Student: The target is a response regulatory domain-containing protein. Where on it does our 65-residue minibinder sit?

Target sequence: MTTVLVADDDADIRDLVAFKLEQAGLEVITVGDGQAAVETARAHHPTLAVLDVSMPGLSGIDVCRMLRAEPGTADMLIIMLTARVQEQDVEGGFSAGADDYVTKPFSPRELVSRIQALLSRARA

Starting binder: MSSMSPEERRRAKLRRLLYQALRANGIIDAPELSPEEFDYYMFGPNGDIYAQMLMRYLEEVKRQR

Modelled complex:
């Protein structure tokens, strides 16, 4: 019953990530931009969101900040996908409130492991 | 054959992309990748390596646009 939201403007990366997460037994909702990510998080309340930082319009950082600012989504688990380590440092220190950051390109096994670790801590 | 499910379409797309990445990396020289070969690469003992290779290939193609 764990639903993961995946937001990435690259349809091919989005499909690859969704494919691997589904194979790990997760339900996945995919969106192609930050506005859709916010709307979907509000409507479906996924347990965790995987957000690409570099989406046009609302970035993954913008989405994270918006979700954290709203009581209905403030506790949602968030993993950010970044193109490089410096993006998390440049965007205002260490975090906009995300629970974890993963640098692209990443191993899908790594991403699944980080998701499962956050889910385990959230329920423990 | 026009009624493929969304899941079947995603799988077919990823098979085409994996084929391109495998050719670009010199791993195969076949004219196509069968569904069984796709499963071998993606779900076999080295599946994580091939998925990461595919992701790297897709990032490189994106940069060239």
């Amino acid at each position: 019953m764990t639903t993961v939201l995946v937001a990435d403007d690259d349809a091919d990366i989005r499909d690859l990530v969704a494919f691997k997460l589904e194979q790990a037994g997760l339900e996945v909702i995919t969106v192609g931009d930050g506005q859709a990510a916010v709307e979907t998080a509000r409507a479906h309340h996924p347990t965790l969101a995987v957000l690409d930082v570099s989406m046009p319009g609302l970035s993954g950082i913008d989405v994270c900040r918006m979700l954290r600012a709203e009581p209905g989504t403030a506790d949602m688990l968030i993993i950010m996908l970044t193109a490089r380590v410096q993006e998390q440092d440049v965007e205002g220190g260490f975090s906009a409130g995300a629970d974890d950051y993963v640098t692209k390109p990443f191993s899908p096994r790594e991403l699944v492991s980080r998701i499962q670790a956050l889910l385990s801590r959230a329920r423990a | 054959m026009s009624s493929m499910s969304p899941e079947e379409r995603r799988r077919a797309k990823l098979r085409r992309l994996l084929y391109q990445a495998l050719r670009a990396n010199g791993i195969i020289d076949a004219p196509e990748l069968s569904p069984e070969e796709f499963d071998y690469y993606m779900f076999g003992p080295n599946g994580d390596i091939y998925a990461q290779m595919l992701m790297r290939y897709l990032e490189e193609v994106k940069r060239q646009r």

Tutor: The site spans the target's helix around L16 and F19, an acidic patch around D9 and D12, and the stretch from K104 to R109. All structures and binding outcomes here are computed estimates, not measurements. Each mutant is compared with the incumbent, the best design so far.

Student: What does the swap K62Y do in the binder's third helix?

Tutor: Predicted affinity is about the same, so the starting design stays. Lysine forms a salt bridge with target D9, whereas tyrosine only grazes target D10. The contacts don't explain why losing the bridge is tolerated.

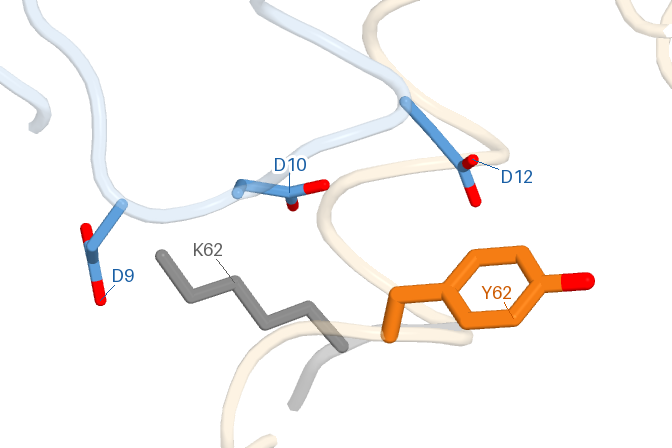
K62Y near target D9, D10 and D12, with the old side chain gray, the new one orange and target residues blue. Here and below, any dashes link polar atoms that lie close in one sampled model; some don't hold up in repeat predictions, and the text doesn't count them.

Student: And L17R, in the first helix?

Tutor: Predicted affinity is lower. Leucine rests against target D12. Arginine makes a salt bridge there, but binder K13 loses its own bridge to D12, suggesting that the new charge merely competes for an occupied partner.

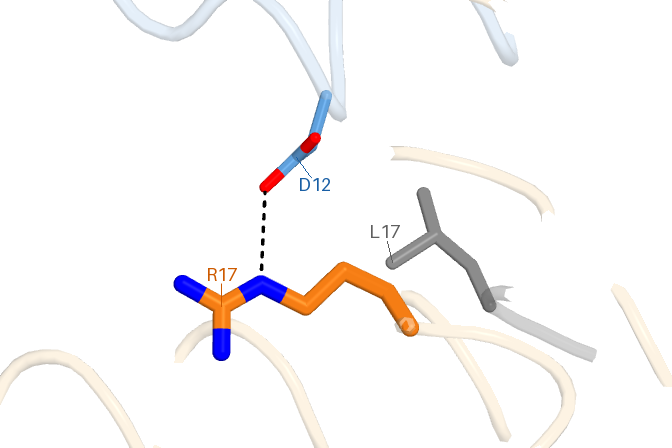
L17R beside target D12.

Student: What about Q52T, in the third helix?

Tutor: This mutant has higher predicted affinity and becomes the incumbent. Glutamine lies against target F106 and S107, while threonine only skims the stretch from P105 to P108. A shorter side chain may let the helix settle more comfortably against that loop.

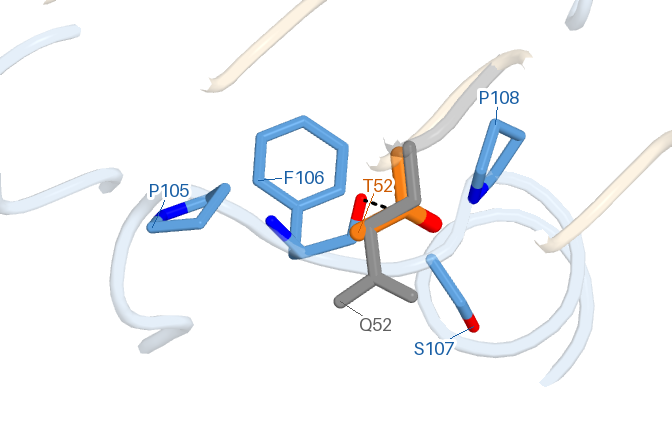
Q52T with target P105, F106, S107 and P108.

Student: One turn along, how does M55L fare?

Tutor: Predicted affinity is much higher, and the swap is kept alongside Q52T. Methionine touches target L16, P105 and F106; leucine retains L16 and F106. Binder L58 also gains contact with target L16, and binder K13 with target D15, although binder D48 stops packing against target S107. Leucine is branched and less flexible, so it plausibly fits this hydrophobic patch more snugly.

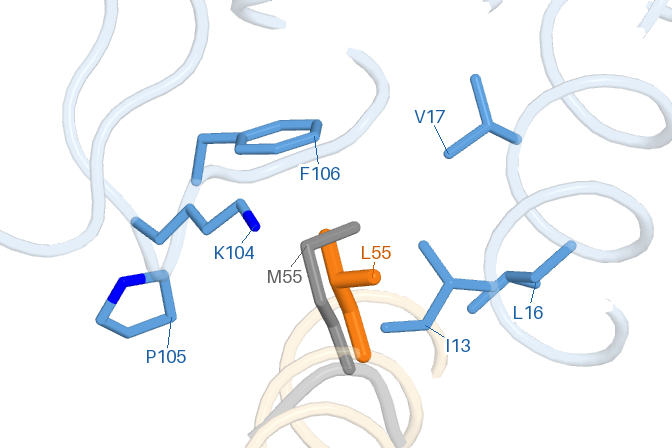
M55L among target I13, L16, V17, K104, P105 and F106.

Student: Back at position 52, what happens with T52M?

Tutor: It gives lower predicted affinity, so threonine stays. In the incumbent, threonine leans on target S107, and methionine reaches P105 and F106 as well. More contact need not help: both glutamine and methionine trail threonine, which suggests limited room here.

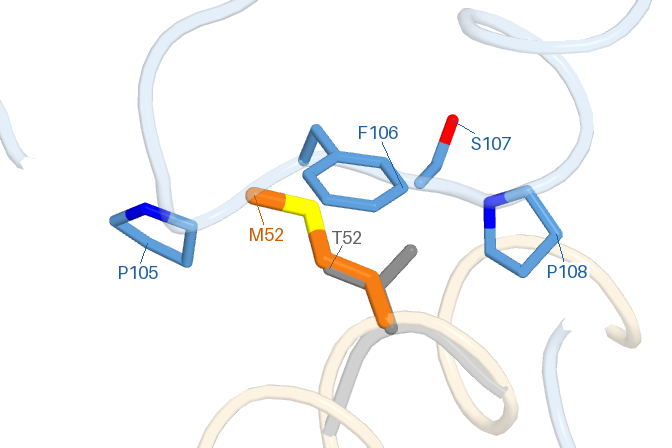
T52M beside target P105, F106, S107 and P108.

Student: How about L14M, in the first helix?

Tutor: Predicted affinity is far lower. Both side chains meet target D15, L16 and F19, though binder R10 no longer packs against D15. Those similar contacts hardly explain so large a drop; leucine's shape may matter more than hydrophobicity alone.

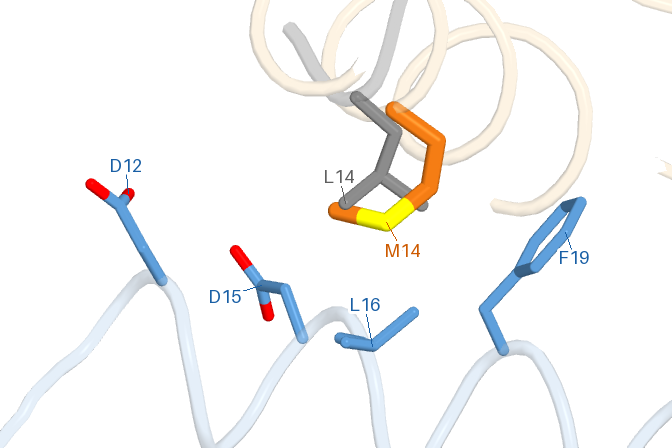
L14M with target D12, D15, L16 and F19.

Student: What comes of K62I?

Tutor: Much lower predicted affinity. In this incumbent, binder K62 forms salt bridges with target D8, D9 and D52 and lies against D10 and I13. Isoleucine makes no lasting contact, and binder L58 loses target L16. A short, uncharged side chain probably cannot replace a lysine reaching into clustered carboxylates.

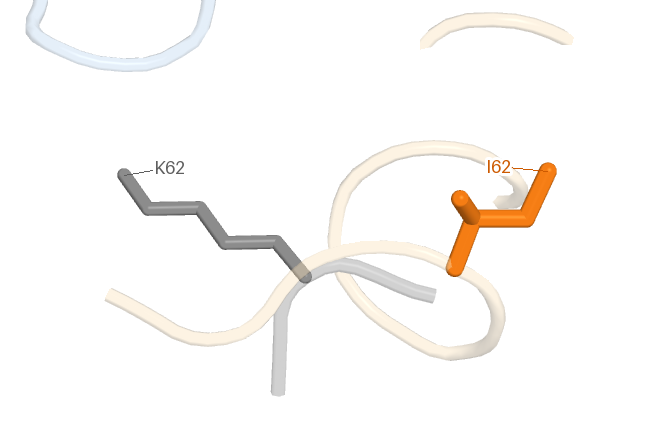
K62I with the old binder overlaid on the new pose, and no target residue near enough to draw.

Student: What does G47A/R56A do in the third helix?

Tutor: Predicted affinity is higher, and both swaps join the incumbent. Position 47 has no stable target contact before or after, while position 56 touches target P105 either way. Binder M42 gains a backbone hydrogen bond to target K20. Alanine might steady the helix relative to glycine, or removing arginine's bulk might help, but neither swap can be credited alone.

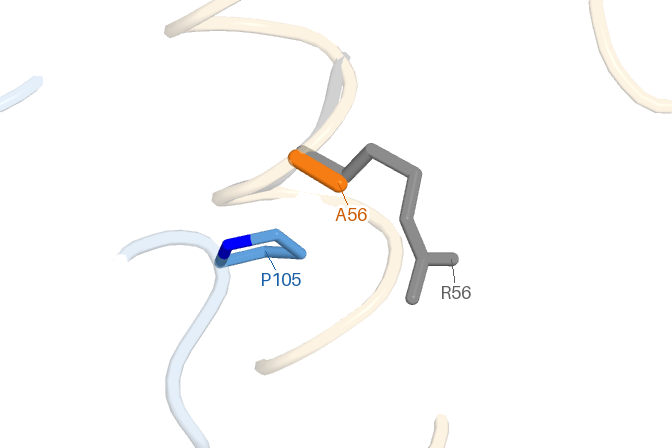
R56A beside target P105.

Student: And F43N, in the second helix?

Tutor: Predicted affinity is essentially unchanged, so the incumbent stays. Phenylalanine rests on target F19 and Q23; asparagine instead hydrogen-bonds to Q23. The polar contact may offset the lost packing, or the ring may contribute little.

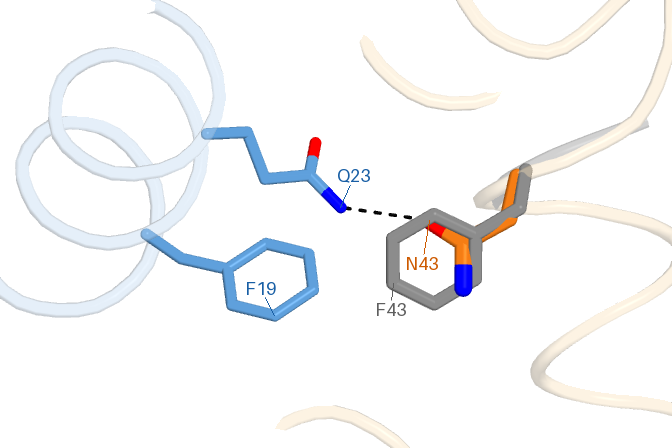
F43N with target F19 and Q23.

Student: How does K13I fare in the first helix?

Tutor: It comes out lower in predicted affinity. Lysine forms salt bridges with target D12 and D15, which isoleucine merely brushes. Binder R10 picks up a bridge to D15, apparently too little compensation for removing a positive charge from this acidic surface.

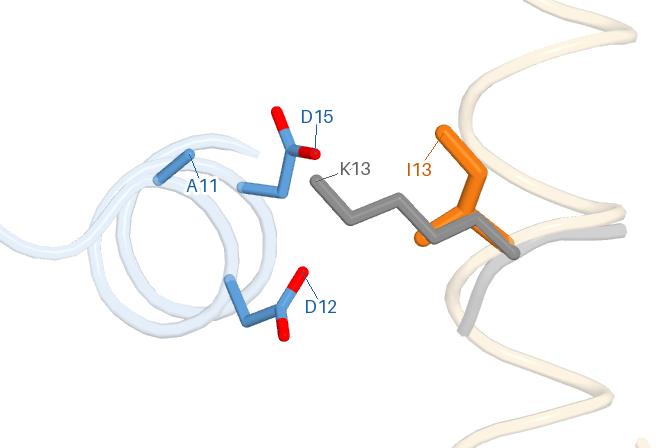
K13I near target A11, D12 and D15.

Student: What about F43V?

Tutor: There is no real change in predicted affinity, and phenylalanine stays. Valine gives up target F19 and scarcely reaches Q23, while binder L55 gains contact with target I13. Together with asparagine, this suggests the aromatic ring is dispensable.

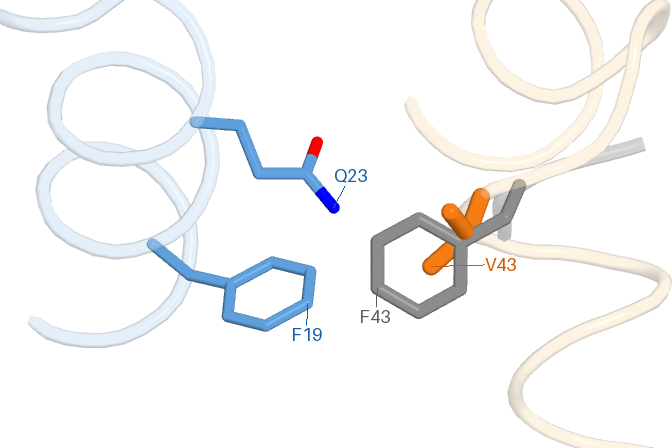
F43V with target F19 and Q23.

Student: And A51L, in the third helix?

Tutor: Predicted affinity ends up far lower. Alanine and leucine both sit against target K20 and P108, but binder M42 loses its backbone hydrogen bond to K20. Alanine likely fills the available space already, so extra bulk could wedge the surfaces apart.

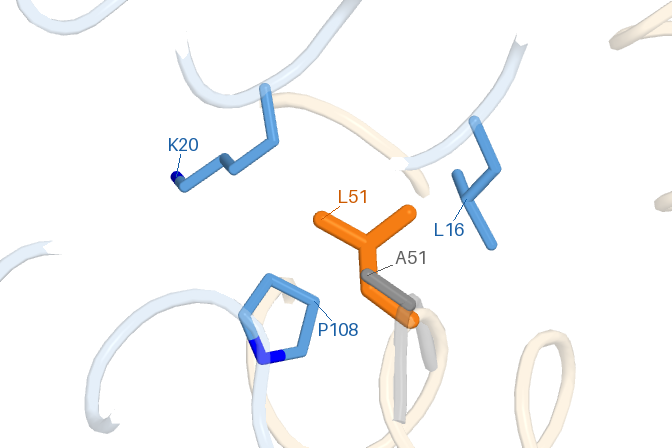
A51L among target L16, K20 and P108.

Student: What happens with L54F, one turn further on?

Tutor: Predicted affinity holds level, and the swap is not kept. Either residue packs against target L16, so this position seems to accept a larger hydrophobic group without profiting from it.

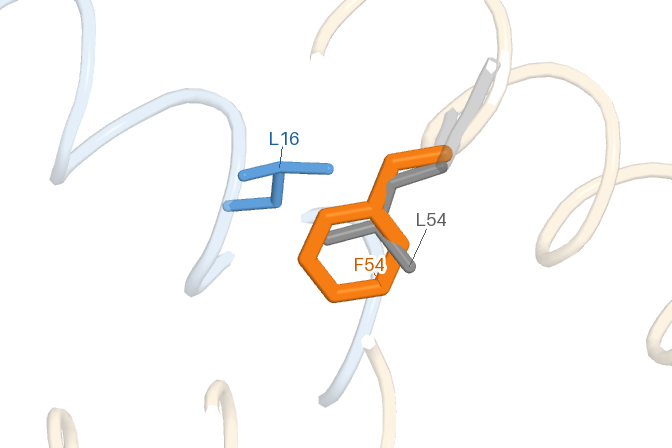
L54F beside target L16.

Student: How does M42Q/A51L do, spanning the second and third helices?

Tutor: The pair has much lower predicted affinity. Position 42 trades its backbone hydrogen bond to target K20 for contact with F19, while position 51 still meets target K20 and P108. Binder L55 gains target P108, but binder K13, F43 and L58 lose packing against target D15, F19 and L16, respectively. A51L alone causes a large drop, so it may account for this one; the effect of M42Q is unresolved.

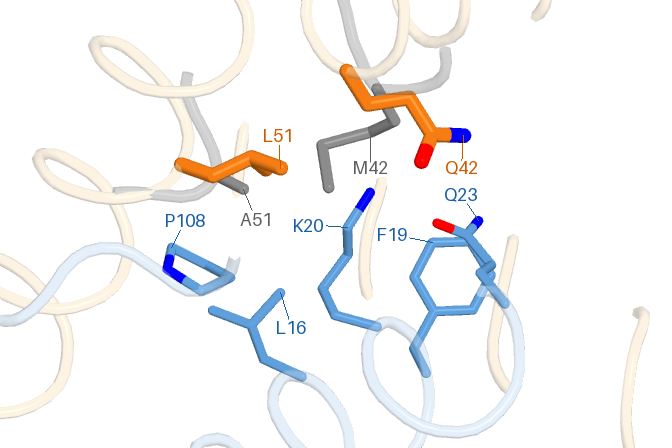
M42Q/A51L with target L16, F19, K20, Q23 and P108.

Student: What about N25Y, in the first helix?

Tutor: Predicted affinity is much the same, leaving the incumbent in place. Neither asparagine nor tyrosine consistently touches the target, which probably explains the indifference.

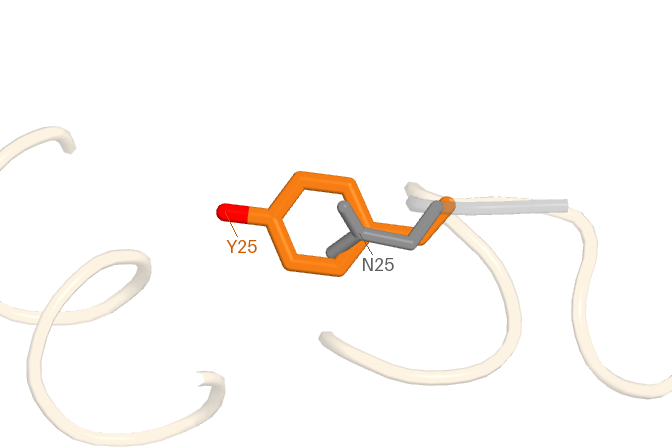
N25Y, with no target residue close enough to show.

Student: What does K62Y do on the present incumbent?

Tutor: Here predicted affinity is lower. Tyrosine hydrogen-bonds to target D9 and touches D10, but the salt bridges to D8, D9 and D52 disappear. Binder L58 also loses target L16, although binder R65 gains a bridge to target D12. In the starting design, lysine bridges only to D9, so the same swap presumably has more to destroy now.

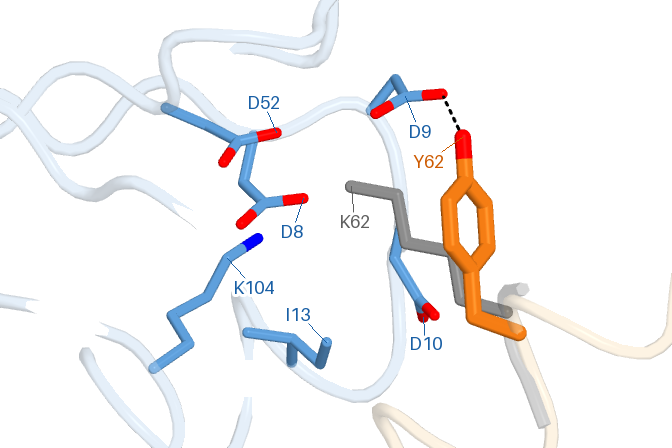
K62Y among target D8, D9, D10, I13, D52 and K104.

Student: And L14V?

Tutor: That mutant has lower predicted affinity. Valine keeps leucine's contacts with target L16 and F19 but loses D15. Binder R10 gains contacts with target D15 and A18, while binder M42 loses its hydrogen bond to target K20. With valine shorter and methionine more flexible, leucine appears the best fit of the three.

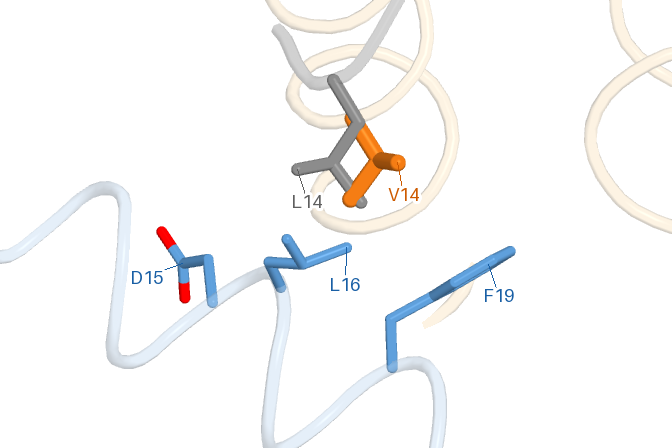
L14V with target D15, L16 and F19.

Student: Which design comes out best overall?

Tutor: The one carrying G47A/Q52T/M55L/R56A, with much higher predicted affinity than the start and a confidently modelled interface.

Its sequence: MSSMSPEERRRAKLRRLLYQALRANGIIDAPELSPEEFDYYMFGPNADIYATMLLAYLEEVKRQR

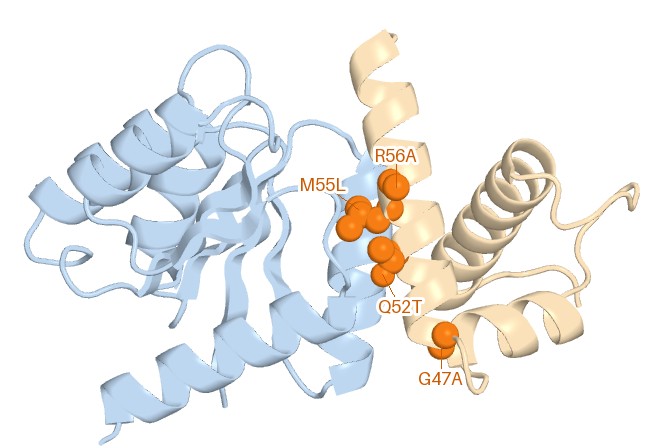
The final complex, with the target pale blue, the binder pale orange and side chains that differ from the start as orange spheres.

Student: So what does this target want from a binder?

Tutor: The predictions favor leucines at binder positions 14 and 55, covering the hydrophobic surface of target L16, F19 and F106. They favor lysines at binder positions 13 and 62, the first pairing with target D12 and D15, the second with D8, D9 and D52. Near target S107 and P108, they prefer small residues: binder A51 and T52. Alanines at 47 and 56 are favored as a pair, while positions 25, 43 and 54 tolerate the swaps tried.

They argue against adding bulk at 51 or 52, reshaping the leucine at 14, removing either lysine's charge, or placing an arginine at 17, where it may compete for target D12.